The starting design is a nanobody (VHH) set against a carboxyltransferase domain-containing protein from Gammaproteobacteria.

Target sequence: MHINVKDAGEQAVILYLDDVPTEQSIGQLKVLVEIIQEALDDDLIDTIPSYQSVLVQFNPLTTDHQRVSHRIQSALAQRRYNPPVHTRSQIVRLPVYYDVSVGPDLERIARHHQCEIEQVIERHCMNIYHIYAIGFAPGFAYLGHVDDAIAMPRLEHPRAQVPAGSVAIADHQTAVYPKASPGGWNLIGRCPSPLFQPQQAHSLPFSVGDRIQFMPISQQEFLDLGGSLDDV

Starting nanobody: QVQLQESGGGLVQPGGSLRLSCAASGFTIKDYLTSWVRQAPGEGREWVSSIFSKSGSTYYADSVKGRFTIARDNVKNTLYLLMDSLKSDDTAVYYCARYSYSRNGRSSWGQGTQVTVSS

In silico complex, binder last:
């Protein structure tokens, strides 16, 4: 694992994964986050993984950029060159109710791609997604890659309120809205919102390095999982 | 053939405790999203708690949070609901469920176990 470390403001460094293919970088990011957490222990404030990098925020009262970089590089140097065999991430299946009542952009995506709504749903739920980032907005995980045949630019005019649990597409990314908020992603379905409670990070059904698949459920199954249709 | 069998219900006084069990057969319980759902007389079904397949993350309805604990034993292939500080409002038939993961599929449910909380 080859890591390039750069200073980032007064209390952070950014670690870049050089020359790592996209599919491998997600698995290596998970391992890297674990190494950083162990190496920095109490000096660590947060780790924020991105596409091929990790932002490492540290306590500037107890450490500095040079010590952080040294501790991370030393921990990496002690590591055998072992790809994550048998540490392969599991597929986490997220239940989604796909319907025009909760996914008002389904028809527009189907028209744009000259296909049926059922084909939009099939391509979305059959694909396996990787987590690009967690923690930029608490509980909001950016997943990719969305199939080109259903990819869709953000709405020109965002909705004032997107319901919690809404499943959405923007460009080649998909996500679940963890809470009601304004948003410009194309809505295609709804996950039962009790399964996404961002106030407790450990309550998320997945972590960095997991693979995600969206699994269609019936309206009754959605309600039986604590989903709400009161706003419909 | 998928089967779910609940047990452990009964009559209990307010403030009491019970442990419900759901023995699963025909599938591996850790591989599925599984839940407890209850139905009081004359009311619709109310979601109580869920546990995710792989992560083991647990979720609770606000009405039971802090009082109930969902757990599973992967060796016994059994789902549990540990209920503490029971109230009269907890009186219901409790079901365990496994979700189908299909738009045309149906969840698998047990026959239910009666919990009655009365003084």

Every structure and binding outcome here is a computational estimate, and none has been measured. Numbering runs sequentially along each chain, without an antibody scheme.

In CDR2, the binder's Phe52 rests on a nonpolar patch formed by target Leu94, Pro95, Leu195 and Pro205. CDR3 runs along target Met215 and Pro216 and meets a helix bearing Glu221, Asp224 and Leu225. The framework reaches this helix too, with binder Arg45 forming a salt bridge to target Asp224. Each new design is made from the best so far, called the parent.

The first swap is Ser107→Asp in CDR3, where the serine grazes target Glu221. It is predicted to weaken binding greatly, and no reliable pose emerges. Repulsion between neighboring carboxylates is one possible cause, and added bulk is another.

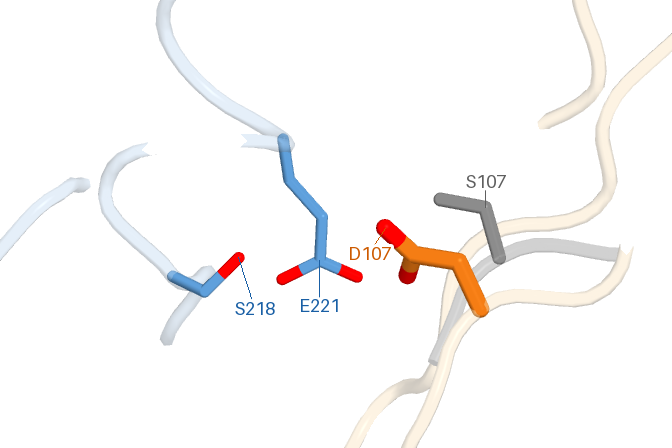
Ser107→Asp beside target Ser218 and Glu221, with the old side chain gray, the new one orange and target residues blue. Only one of the repeated predictions is pictured each time, with dashes for its possible hydrogen bonds; the text goes by what most predictions agree on, which may be fewer bonds.

Ser107→His puts an imidazole ring at the same spot beside target Glu221. This design is a far poorer predicted binder and cannot be placed with confidence. Histidine is usually neutral, so limited room may explain the two results better than charge alone.

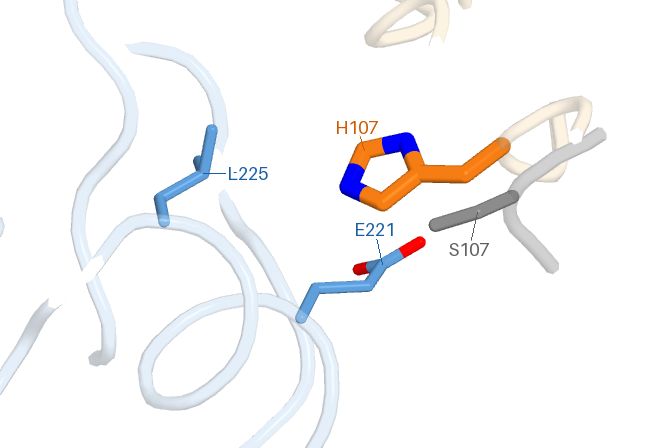
Ser107→His with target Glu221 and Leu225.

In CDR2, Ser50→Met replaces a residue in faint contact with target Leu195 and Leu225. The swap is computed to be highly unfavorable, leaving the pose uncertain. Methionine suits leucines chemically, but its length may crowd the surrounding side chains.

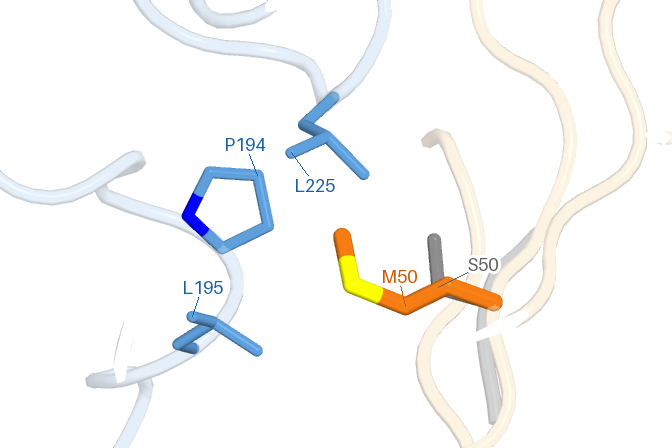
Ser50→Met with target Pro194, Leu195 and Leu225.

Phe52→Val exchanges the ring lying on target Leu94, Pro95, Leu195 and Pro205 for a short, branched side chain. It is expected to reduce affinity sharply. No dependable pose is found, probably because valine, although hydrophobic, cannot span the patch.

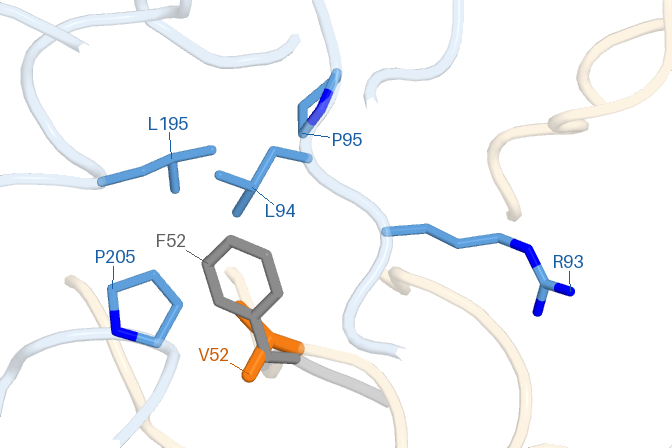
Phe52→Val laid onto the parent's pose, with target Leu94, Pro95, Leu195 and Pro205.

Tyr101→Gly removes a CDR3 side chain that leans on target Met215. The swap is predicted to strengthen binding, and this design becomes the parent. Glycine only brushes target Met215 and Pro216, and binder Arg103 loses its packing against that proline, so the contacts do not explain the gain. The loop may simply settle more easily without a side chain here.

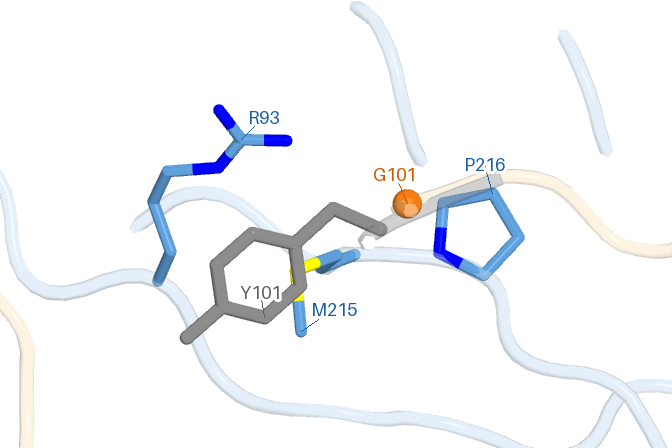
Tyr101→Gly with target Arg93, Met215 and Pro216.

Phe52→Tyr adds a hydroxyl to the ring covering the target's leucine and proline patch. This is predicted to stabilize the complex, and Tyr52 is carried forward with Gly101. Tyrosine keeps the old contacts, reaches target Val92 and hydrogen-bonds to the backbone of target Leu195. Nearby, binder Trp47 trades target Asp224 for Leu195, and binder Ser57 settles against target Pro205. The likely advantage is a polar anchor added with no loss of aromatic coverage.

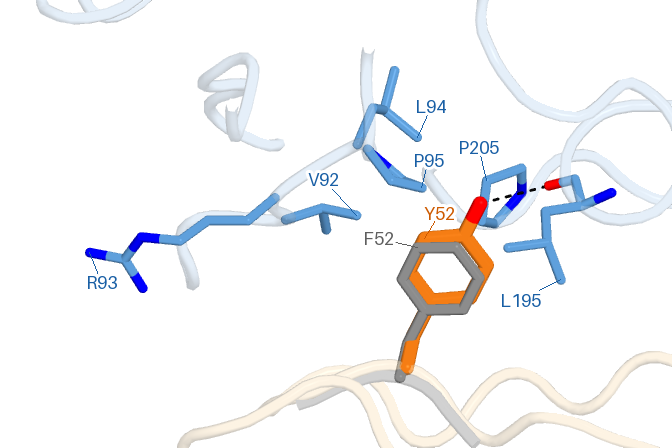
Phe52→Tyr with target Val92, Leu94, Pro95, Leu195 and Pro205.

Gly101→Leu introduces an aliphatic side chain where glycine skims target Met215 and Pro216. It is predicted to destabilize the complex severely. Leucine packs against target Met215, but hydrogen bonds disappear between the backbones of binder Ser102 and target Ser218, and between binder Ser107 and target Glu221. Bulk here appears to displace the rest of the loop.

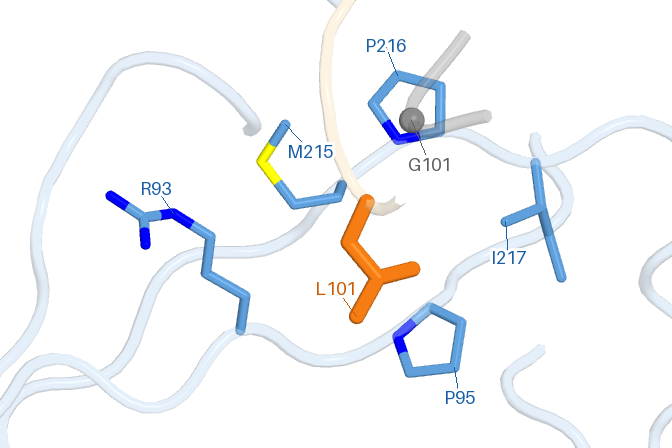
Gly101→Leu with target Arg93, Pro95, Met215 and Pro216.

Lys54→Arg alters a CDR2 residue lying against target Gln90. Predicted binding is essentially unchanged, so the parent stays. Arginine makes the same contact, suggesting that either long, positive side chain serves.

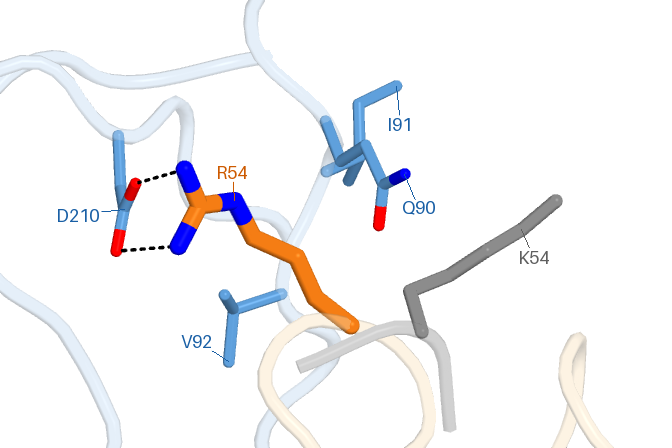
Lys54→Arg with target Gln90, Ile91, Val92 and Asp210.

In CDR1, Leu33→Phe enlarges a residue nestled among target Pro95, Met215 and Leu225. The result is a much poorer predicted binder. The ring keeps the first two contacts but exchanges target Leu225 for Leu195, while binder Tyr59 loses target Pro205. Leucine's shape probably fits this space better than a rigid ring does.

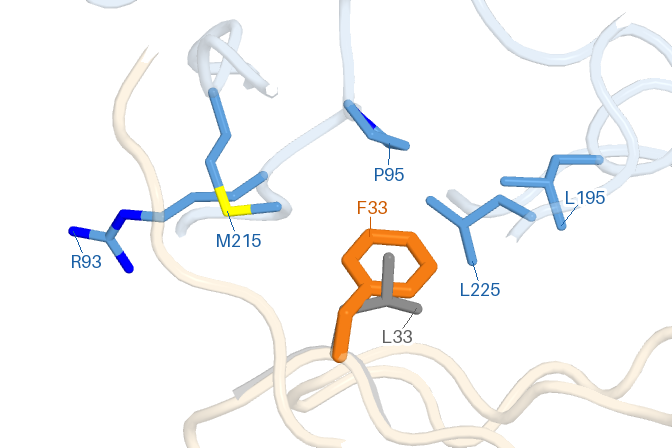
Leu33→Phe with target Pro95, Leu195, Met215 and Leu225.

The next design combines Thr28→Ile, Lys54→Arg and Tyr99→Trp. In the parent, Thr28 has no lasting contact with the target, Lys54 meets target Gln90, and Tyr99 lies on target Glu221 and Leu225. The combination is expected to enhance affinity, and all three swaps pass into the new parent.

Ile28 still has no steady partner and Arg54 stays on target Gln90, while Trp99 adds target Asp224 to the tyrosine's contacts. Binder Ser107 now packs against target Glu221 instead of hydrogen-bonding to it, and binder Tyr52 loses target Pro95. Broader coverage of the helix by the indole is a plausible explanation, but no single swap can be credited.

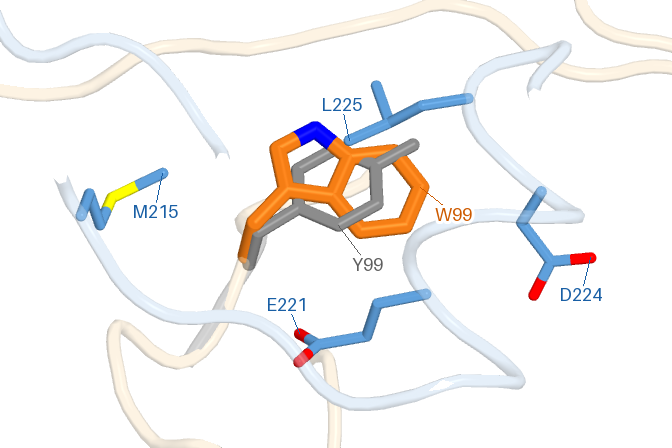
Tyr99→Trp with target Met215, Glu221, Asp224 and Leu225.

Gly101→Trp places an indole where the parent only lightly meets target Met215 and Pro216. It is computed to be strongly unfavorable. Tryptophan reaches target Arg93, Pro95 and Met215, yet target Leu195 loses both its packing with binder Trp47 and its hydrogen bond with binder Tyr52. As with leucine, new local contacts seem to come at the expense of the fit elsewhere.

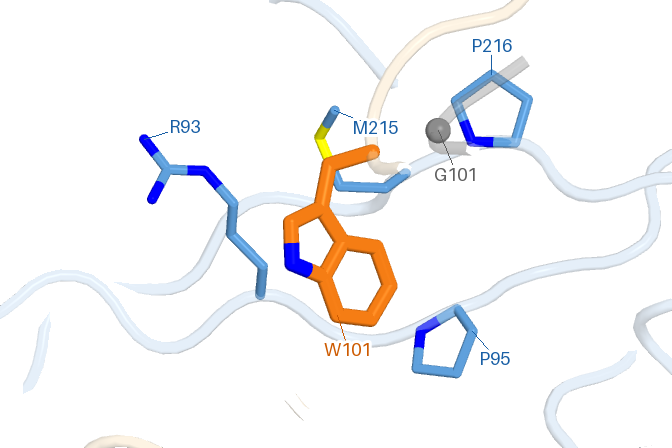
Gly101→Trp with target Arg93, Pro95, Met215 and Pro216.

Ser35→Arg, Ser50→Thr and Arg54→Lys are made together. Both serines graze target Leu225, Ser50 also skims target Leu195, and Arg54 rests on target Gln90. The set is predicted to weaken binding greatly.

Arg35 forms a salt bridge with target Glu221, hydrogen-bonds to the backbone of target Asp224 and presses on target Leu225. Thr50 makes little contact, while Lys54 hydrogen-bonds to target Gln90 and reaches target Val92. However, binder Trp47 loses target Leu195, and binder Tyr52 loses its hydrogen bond there along with its packing on target Leu94. Added bulk at 35 or 50 may pry the binder from this patch, although the effects cannot be separated.

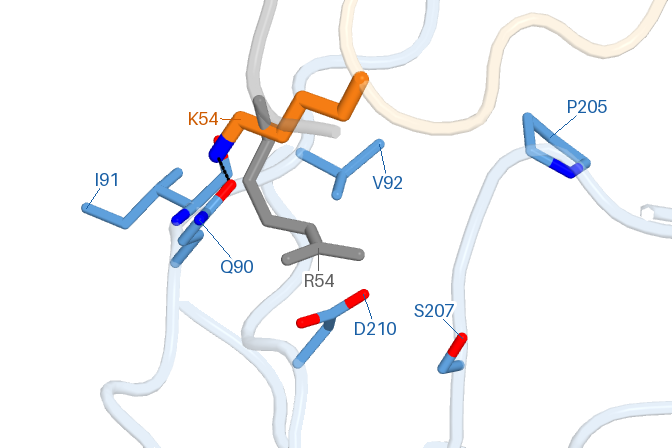
Arg54→Lys with target Gln90, Ile91, Val92 and Asp210.

Trp99→Arg substitutes a positive charge for the ring spanning target Glu221, Asp224 and Leu225. This is expected to reduce affinity substantially, and no trustworthy pose results. Despite its acidic residues, the helix seems to prefer a broad packing surface to a countercharge here.

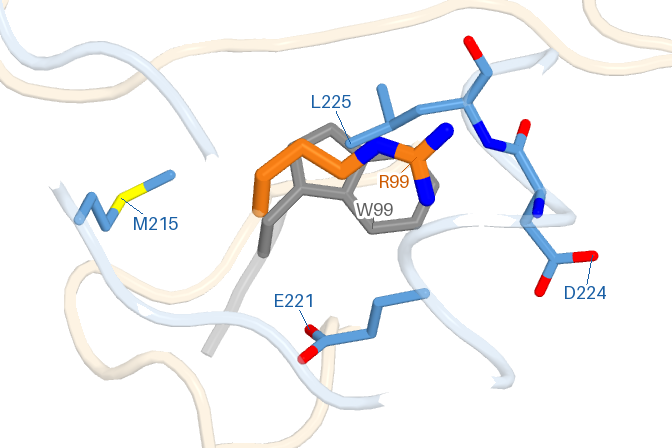
Trp99→Arg laid onto the parent's pose, with target Glu221, Asp224 and Leu225.

Another design joins Asp31→Arg, Leu33→Asp and Ser55→Thr. Asp31 has marginal contact with target Arg93, as Ser55 does with target Pro205, while Leu33 sits against target Pro95 and Leu225. The swaps are predicted to destabilize the complex greatly, and its geometry is unresolved. Burying a carboxylate at position 33 would be costly, but the other two swaps may also contribute.

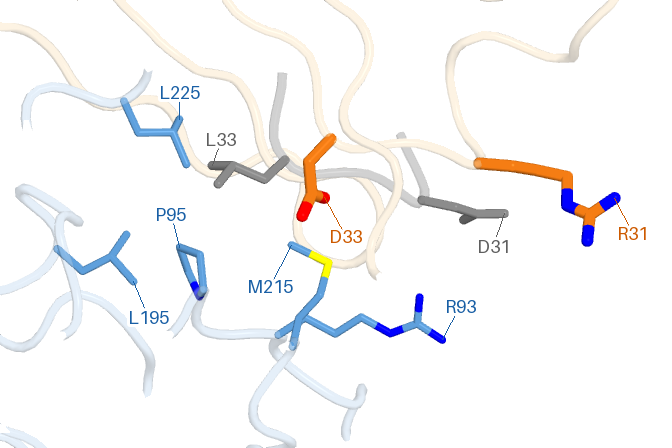
Leu33→Asp and Asp31→Arg with target Arg93, Pro95, Met215 and Leu225.

Arg54→Thr, Tyr59→Met and Trp99→Lys come next. Arg54 touches target Gln90, Tyr59 lies on target Leu195 and Pro205 and hydrogen-bonds to the backbone of target Ser203, and Trp99 covers the target helix. The combination is computed to be unfavorable, and the parent is kept.

Thr54 scarcely reaches target Gln90 and Ile91, Met59 keeps the packing without the hydrogen bond, and Lys99 loses target Asp224. New hydrogen bonds from binder Ser57, Gly105 and Ser107 apparently fail to compensate, though the cost of each swap is unknown.

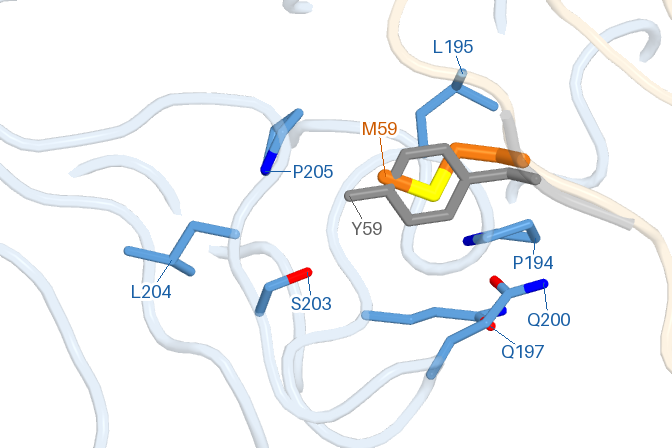
Tyr59→Met with target Leu195, Ser203 and Pro205.

Ser107→His is tried in the current parent, where the serine is seated against target Glu221. It gives a far poorer predicted binder. Histidine touches the same residue, so the contacts offer no explanation, but the result again suggests limited room.

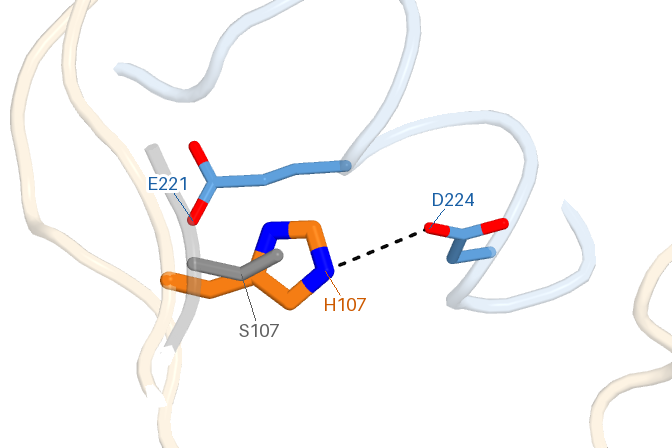
Ser107→His with target Glu221 and Asp224.

The best design overall carries Thr28→Ile, Phe52→Tyr, Lys54→Arg, Tyr99→Trp and Tyr101→Gly. It is a far better predicted binder than the starting nanobody, and its interface is modelled with confidence.

Final nanobody: QVQLQESGGGLVQPGGSLRLSCAASGFIIKDYLTSWVRQAPGEGREWVSSIYSRSGSTYYADSVKGRFTIARDNVKNTLYLLMDSLKSDDTAVYYCARWSGSRNGRSSWGQGTQVTVSS

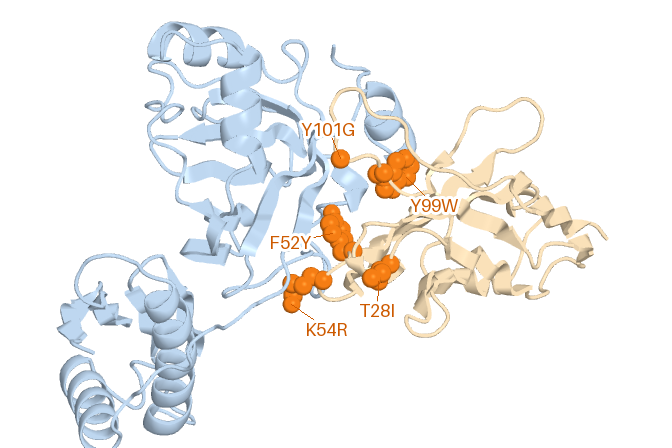
The final complex, with the target pale blue, the binder pale orange and side chains that differ from the start as orange spheres.

Against this target, the predictions favor aromatic coverage of two surfaces. On the patch around target Leu195 and Pro205, they favor tyrosine at binder position 52, which combines packing with a backbone hydrogen bond, supported by binder Trp47 and Tyr59. On the helix bearing target Glu221, Asp224 and Leu225, they favor an aromatic residue at position 99, tryptophan in the best design. Binder Arg45, Ser100 and Trp109 also engage that helix, and binder Ser102 and Arg103 bond to target backbone, although none of these is varied.

Around those anchors, the predictions favor leucine at 33, glycine at 101 and small serines at 50 and 107, while 54 accepts lysine or arginine. They disfavor shrinking 52, putting a positive charge at 99, and adding bulk at 33, 50, 101 or 107. Extra contacts, even a salt bridge, bring no predicted benefit in designs that loosen the hold on target Leu195.